# Changes to a minibinder for antibiotic biosynthesis monooxygenase

The target is antibiotic biosynthesis monooxygenase from Silicimonas algicola.

Target sequence: MTSSFRIDRFKFPAEHRTALLEAVAATHEVLRTQSGFLRDMIAERTHADGRIEVQTMVEWDATADIPAIKARVKEAQRARAFDTAAALASWGAEADLGWWSEVQTPS

Starting binder: SLEMSEELEREIMRILREAGFSEEQARERLELIRRVYRRAAERGVKDPRIAVYFFLFLLLQYFGPEEEEEAKKKKKK

Structure prediction before any mutation:
């Protein structure tokens, strides 16, 4: 069994940098207390058009229940408690969210 | 102000309850959200609601009612 990674990328106007980084930081504070958490990373770069991109990574132990997390996300989006597409659009933000499997390379 | 309005708190509670959190679970999340709002305001964010809604977006992607129920089951038995 191998680790899983959650890798997210957010691209947004520079005026929202502080607000979005506070939200990312707070999220990662919560994640660090969760069973199966291994490590995380938050990085940023500036694009030629002046927008900021933040890339985050969280590595999860093979024992983390990724299928259950995915199912809850899908169910919450279906319930329409929070319109994620409209929220991102109002912030001028784009998001690429994904779960990745670790690939072992020959040593 | 460094504090969320009561109107915003009611909206956040509605969002969490509609996402399937119990009232107890939603109130626990609201405490975290109040801290996010305050930190953003202290650091000069003109509209700290942006940080709150983005935190909600991220939180709902990672944690839902099912994960908390599983954790409670493990804890009790």
């Amino acid at each position: 069994m191998t680790s899983s990674f959650r890798i997210d990328r957010f691209k947004f106007p520079a005026e929202h940098r502080t607000a979005l980084l506070e939200a990312v930081a707070a999220t990662h504070e919560v994640l660090r207390t969760q069973s199966g958490f291994l490590r995380d990373m938050i990085a940023e770069r500036t694009h030629a058009d002046g927008r900021i991109e933040v890339q985050t990574m969280v590595e999860w132990d093979a024992t983390a229940d990724i299928p259950a997390i995915k199912a809850r996300v899908k169910e919450a989006q279906r319930a329409r408690a929070f319109d994620t597409a409209a929220a991102l659009a109002s912030w001028g933000a784009e998001a690429d969210l994904g779960w990745w499997s670790e690939v072992q390379t020959p040593s | 102000s460094l504090e969320m309005s009561e109107e915003l708190e009611r909206e956040i509670m509605r969002i969490l309850r509609e996402a399937g959190f119990s009232e107890e679970q939603a109130r626990e999340r609201l405490e975290l959200i109040r801290r996010v709002y305050r930190r953003a305001a202290e650091r000069g964010v003109k509209d700290p609601r942006i940080a709150v809604y983005f935190f909600l977006f991220l939180l709902l992607q990672y944690f839902g009612p099912e994960e908390e129920e599983e954790a409670k089951k493990k804890k009790k038995k």

All structures and binding outcomes here are predictions, and none has been tested by experiment.

## Valine in place of Phe63

Q: How does shrinking this helix 3 residue affect binding relative to the parent, the best binder so far?

A: Predicted binding is essentially unchanged, so the parent stays. Phenylalanine rests against the target's Val30, Leu31 and Gln34, while valine finds no lasting partner. The ring's contacts appear dispensable.

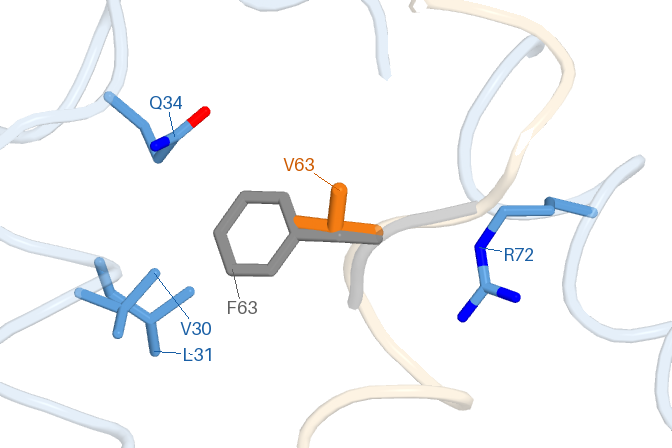
Valine in place of Phe63 near Val30, Leu31 and Gln34, with the old side chain gray, the new one orange and target residues blue. These views use one predicted model apiece and draw its polar contacts as dashes; some don't hold up in repeat predictions, and the text doesn't count them.

## Isoleucine in place of Leu60

Q: What does moving the side chain's branch point do here in helix 3?

A: Computed binding holds about level, and leucine stays. Both isomers meet the target's Phe82, preserving a hydrophobic contact. Elsewhere, binder Arg35 gains a salt bridge to target Glu29, with no net benefit.

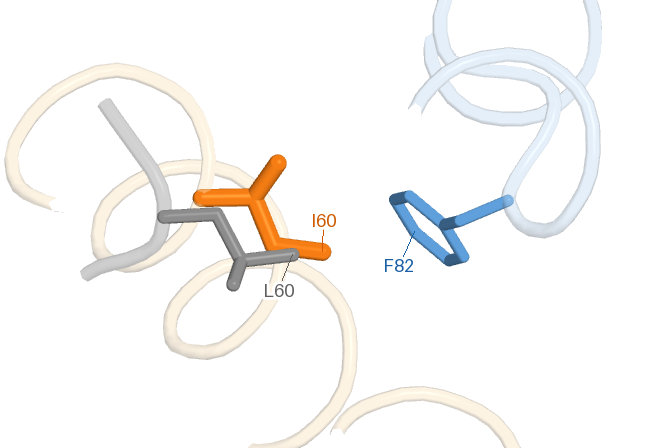
Isoleucine in place of Leu60, beside target Phe82.

## Arginine in place of Phe54

Q: What follows from putting a charge at this helix 3 position?

A: The mutant is expected to be a much weaker binder and is discarded. Phenylalanine sits among the target's Phe10, Leu20, Ala23 and Trp91; with arginine, the complex cannot be modelled reliably. This nonpolar pocket probably offers nothing to repay stripping water from a charge.

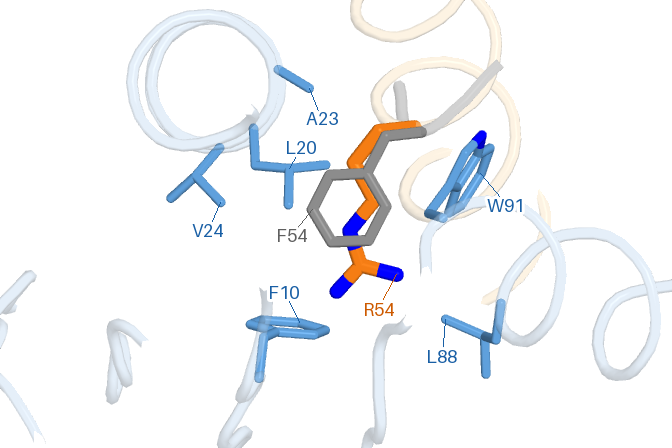
Arginine in place of Phe54, overlaid on the parent's pose near target Phe10, Leu20, Ala23 and Trp91.

## Tryptophan in place of Glu18, histidine in place of Leu58, leucine in place of Phe63

Q: How do one change in helix 1 and two in helix 3 combine?

A: Predicted affinity decreases, and the parent stands. Position 18 moves from target Ala81 to Arg80. His58 hydrogen-bonds to target Asp8 and Thr27 but loses leucine's contact with Ala23, while Leu63 keeps Leu31 and Gln34 but not Val30. Polarity at position 58 may be costly, though this mutant cannot separate the causes.

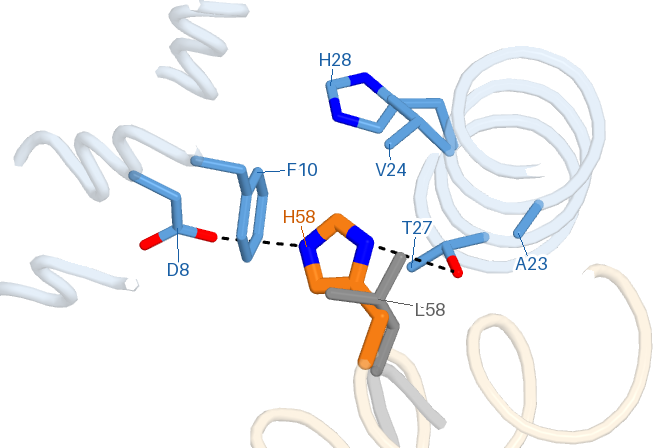
Histidine in place of Leu58, among target Asp8, Phe10, Ala23, Val24 and Thr27.

## Asparagine in place of Arg39, aspartate in place of Tyr62 and of Glu66

Q: How does a more negatively charged binder fare?

A: Computed binding goes down, and none of the changes is kept. In the parent, Arg39 pairs with target Glu29, Tyr62 lies against target Arg6, Leu31, Trp60 and Trp99, and Glu66 has no regular partner. The mutant's placement is uncertain, so blaming the lost cation or the lost ring would be a guess.

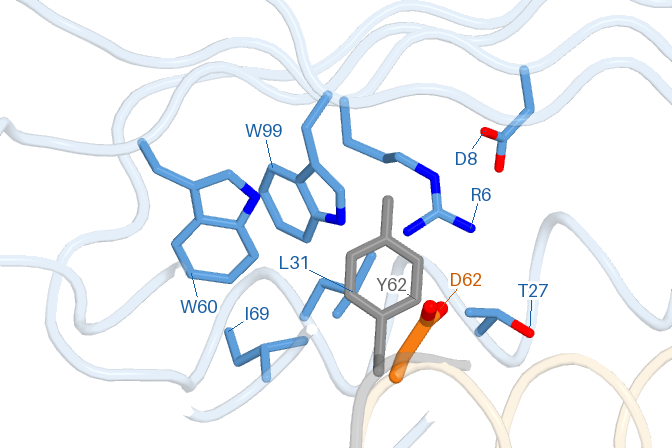
Aspartate in place of Tyr62, overlaid on the parent's pose near target Arg6, Leu31, Trp60 and Trp99.

## Leucine in place of Arg39

Q: What happens when this helix 2 residue alone becomes nonpolar?

A: The change is expected to hurt, so arginine remains. Its salt bridge to target Glu29 gives way to leucine's faint contact with Glu22. Binder Arg35 picks up Glu29, but this acidic stretch seems to prefer having the additional positive charge nearby.

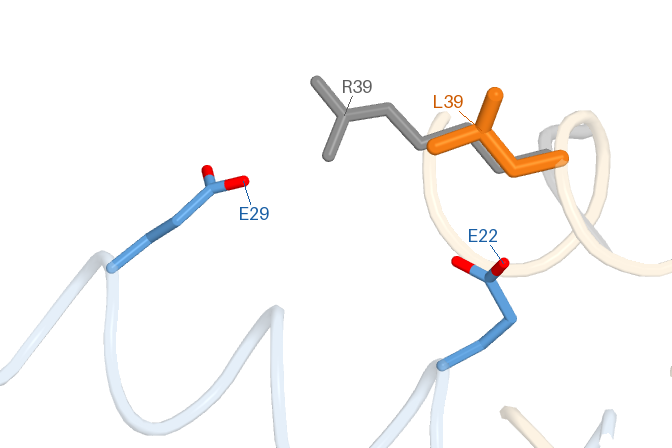
Leucine in place of Arg39, near target Glu22 and Glu29.

## Leucine in place of Arg29 and of Tyr62, glycine in place of Glu67

Q: What comes of replacing two charged residues and an aromatic one?

A: Predicted affinity hardly moves, and the parent is retained. Leu29 grazes target Val30, where arginine had no steady contact. Leu62 keeps target Arg6 and Leu31 but loses both tryptophans, and Gly67 gives up target Arg72. Meanwhile, binder Arg39 switches to target Glu22 and binder Arg35 takes Glu29. Gains and losses may cancel.

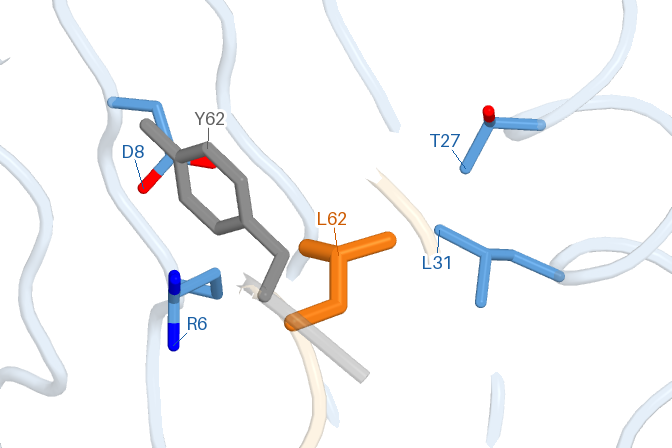
Leucine in place of Tyr62 near target Arg6 and Leu31, with the parent overlaid on the new pose.

## Tyrosine in place of Leu60

Q: How does an aromatic ring do at this binder position?

A: There is no appreciable shift in predicted binding, and leucine stays. Tyrosine leans on target Gln77 instead of Phe82, suggesting room for a larger residue but no reward for it.

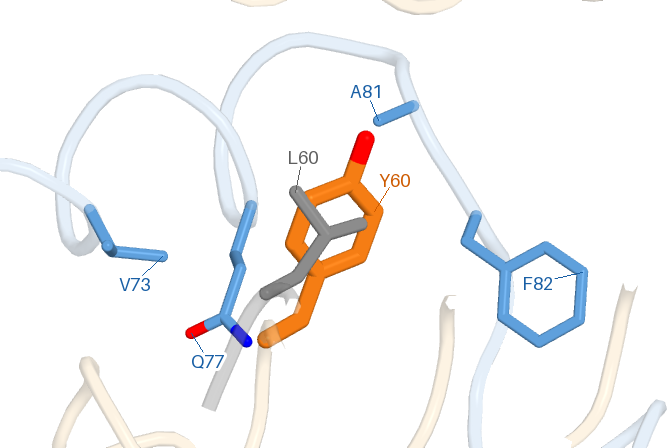
Tyrosine in place of Leu60, near target Gln77 and Phe82.

## Lysine in place of Leu58

Q: What does a long, charged side chain do in the middle of helix 3?

A: Predicted binding is reduced, so the mutant is dropped. Lysine gains a salt bridge to target Asp8 and a hydrogen bond to Thr56, but loses leucine's contacts with Ala23 and Val24. The binder shifts, its Phe54 leaving target Phe10 and Trp91. As with histidine, new polar bonds seem a poor trade for nonpolar fit.

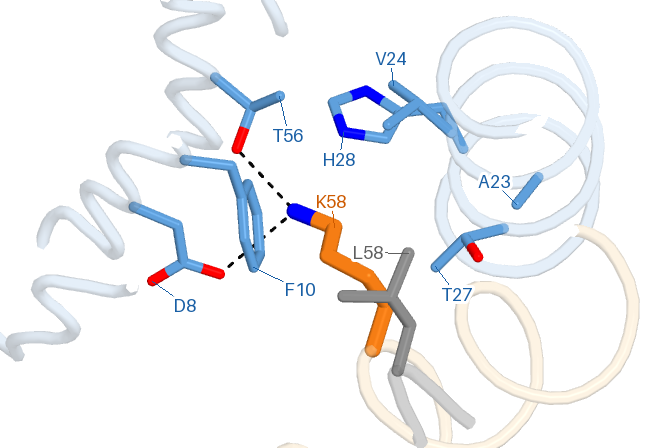
Lysine in place of Leu58, with target Asp8, Phe10, Ala23, Val24 and Thr56.

## Leucine in place of Arg39, lysine in place of Phe57, serine in place of Gln61

Q: What results from changing these residues across helices 2 and 3?

A: Predicted affinity decreases sharply, and the parent stays. Its Phe57 contacts target Phe82, Thr84 and Leu97, its Gln61 touches Leu97, and its Arg39 pairs with Glu29. The mutant has no dependable modelled arrangement. Leu39 alone costs less, implicating the helix 3 changes, plausibly lysine on a hydrophobic surface.

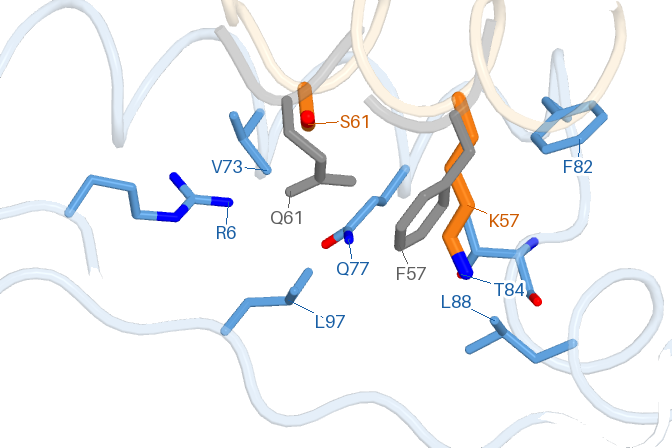
Lysine in place of Phe57 and serine in place of Gln61, overlaid on the parent's pose near target Phe82, Thr84 and Leu97.

## Leucine in place of Phe63

Q: How does this change behave on its own?

A: The mutant is expected to be a stronger binder and becomes the parent. Where the ring met target Val30, Leu31 and Gln34, leucine lightly brushes Ile69, Arg72 and Val73. It may fit more easily than phenylalanine while reaching farther than valine, but such faint contacts do not fully explain the gain.

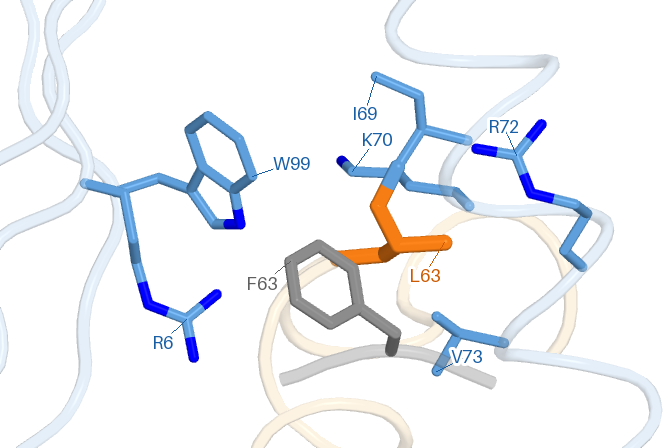
Leucine in place of Phe63 near target Ile69, Arg72 and Val73, with the parent overlaid on the new pose.

## Methionine in place of Arg43

Q: What is the effect of a flexible, neutral residue here in helix 2?

A: Computed binding goes down, and arginine is kept. Methionine touches target Thr18 and Glu22 but cannot reproduce arginine's salt bridge to Glu22. The charge appears to matter more than the added packing.

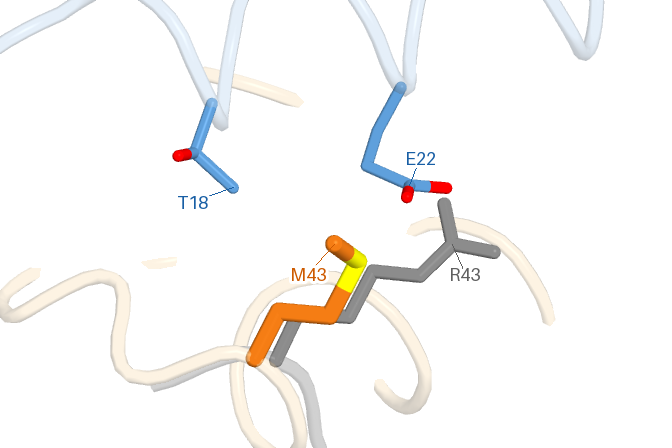
Methionine in place of Arg43, beside target Thr18 and Glu22.

## Glycine in place of Glu67

Q: What does removing this side chain from a binder loop do?

A: Predicted binding is improved, and Gly67 joins Leu63 in the new parent. Glutamate has no persistent partner by this stage, and glycine only skims target Arg72. The contacts explain little; greater backbone freedom may help the loop settle.

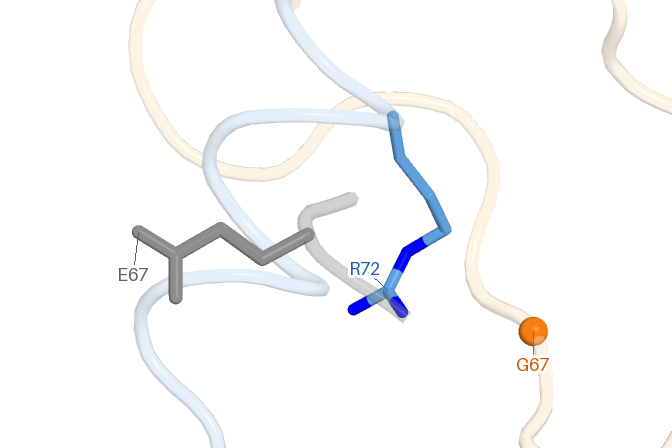
Glycine in place of Glu67 near target Arg72, with the parent overlaid on the new pose.

## Tryptophan in place of Glu18

Q: How does this helix 1 change fare alone?

A: It is expected to hurt badly and is not kept. Glutamate lies against target Ala81, whereas tryptophan meets Ala79. Binder Ala19 loses target Ala76, and binder Gln61 loses a backbone hydrogen bond with target Arg6. The bulky ring may disturb how the binder seats.

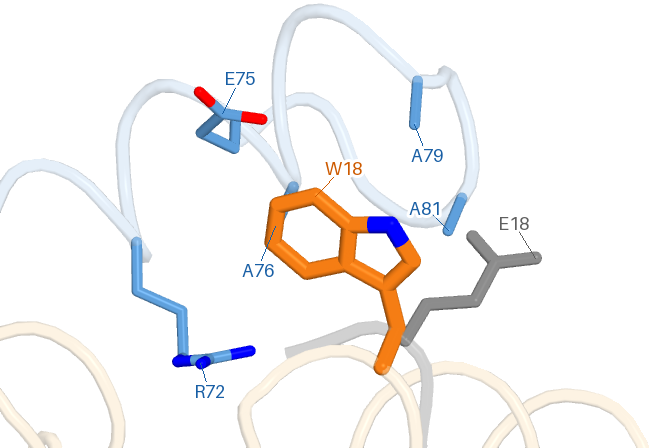
Tryptophan in place of Glu18, near target Ala76, Ala79 and Ala81.

## Leucine in place of Arg43

Q: What about a shorter, branched residue at this binder position?

A: Predicted affinity falls steeply, so Arg43 stays. Leucine touches target Thr18 but loses Glu22 entirely. Farther away, binder Leu60 parts from target Phe82 and binder Gln61 loses its hydrogen bond to target Gln77. Together with the methionine result, this suggests the salt bridge helps anchor the binder.

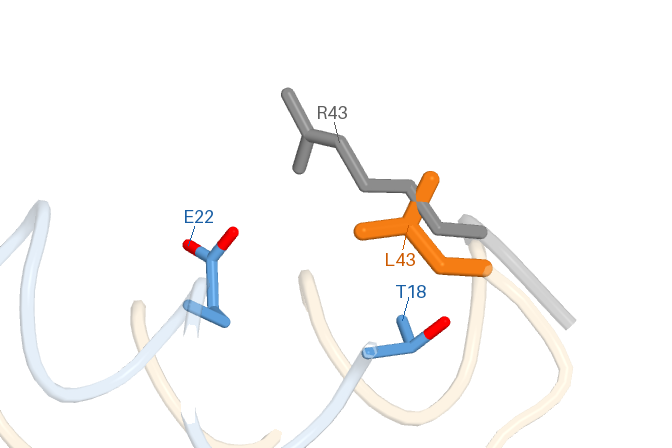
Leucine in place of Arg43, near target Thr18 and Glu22.

## Isoleucine in place of Leu60, with Leu63 and Gly67 present

Q: What does this change do in the current parent?

A: Computed binding goes up, making this the new parent. Leucine contacts target Phe82 and has a backbone hydrogen bond with Gln77; isoleucine only grazes Val73, Ala76 and Phe82. However, binder Gln61 now rests on target Gln77, and binder Leu63 on target Ile69. The benefit may come through these neighbors, and it depends on context, since the same change was neutral earlier.

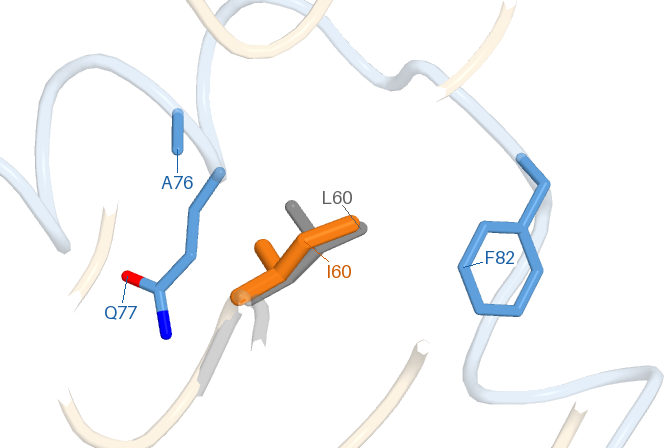
Isoleucine in place of Leu60, near target Ala76, Gln77 and Phe82.

## Isoleucine in place of Phe54, leucine in place of Ile60, threonine in place of Tyr62

Q: What happens when helix 3 loses two rings and position 60 reverts?

A: Predicted affinity increases, and all three changes carry forward. Ile54 keeps the parent's contacts with target Leu20, Ala23 and Trp91 and adds Phe12 and Ala19. Leu60 sits against Phe82 again. Thr62 gives up tyrosine's contacts with target Trp60 and Trp99, including a hydrogen bond, for light touches around Arg6, Asp8 and Leu31. Binder Arg29, Leu32 and Phe57 gain contacts too, so smaller residues may allow closer seating, though no single change can be credited.

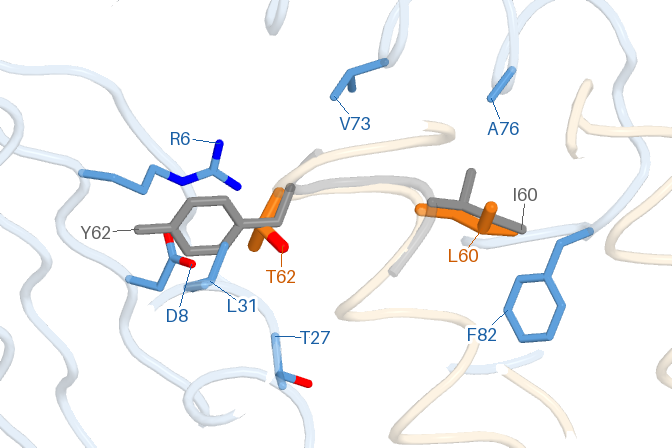
Threonine in place of Tyr62 and leucine in place of Ile60, near target Arg6, Asp8, Leu31 and Phe82.

## Serine in place of Glu70

Q: What does removing a charge from helix 4 do?

A: Predicted binding stays much the same, and the parent is kept. Neither residue engages the target steadily. Binder Arg39 gains a salt bridge to target Glu22 without evident benefit.

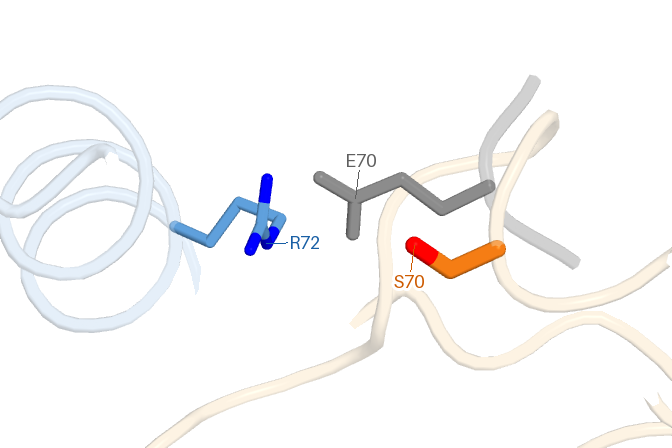
Serine in place of Glu70, near target Arg72.

## The best design and what the target favors

The best design carries Ile54, Thr62, Leu63 and Gly67. Its interface is modelled with confidence, and it is expected to be a much stronger binder than the starting design.

Final binder: SLEMSEELEREIMRILREAGFSEEQARERLELIRRVYRRAAERGVKDPRIAVYIFLFLLLQTLGPEGEEEAKKKKKK

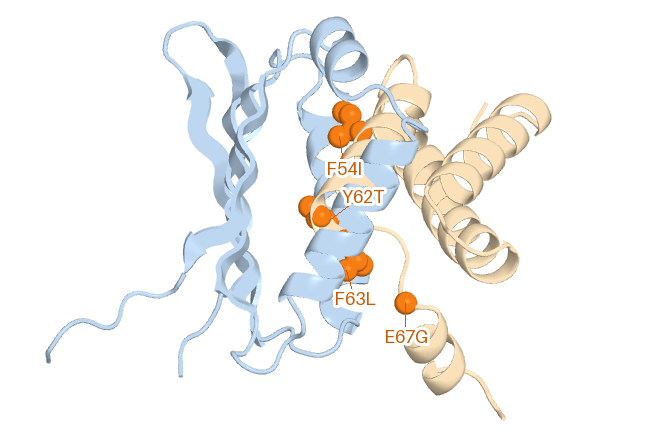
The final complex, with the target pale blue, the binder pale orange and side chains that differ from the start as orange spheres.

The predictions favor a hydrophobic face on binder helix 3. Ile54 and Leu58 cover the target patch around Phe10, Leu20, Ala23 and Val24, Phe55 meets Ala26 and Thr27, and Phe57 and Leu60 engage Phe82. Binder Gln61 adds hydrogen bonds with target Arg6, Gln77 and Thr84. Leucine is preferred at position 63 and glycine at 67, while position 62 need not be aromatic.

On helix 2, the predictions favor positive charge facing the target's acids: Arg43 pairs with Glu22, and Arg35 with Glu29. Arg39 also looks worth keeping, although it has no steady partner in the final model.

They argue against charge at binder positions 54 and 58, even where a salt bridge forms, and probably at 57. They also discourage nonpolar replacements for Arg39 or Arg43, and tryptophan in place of Glu18.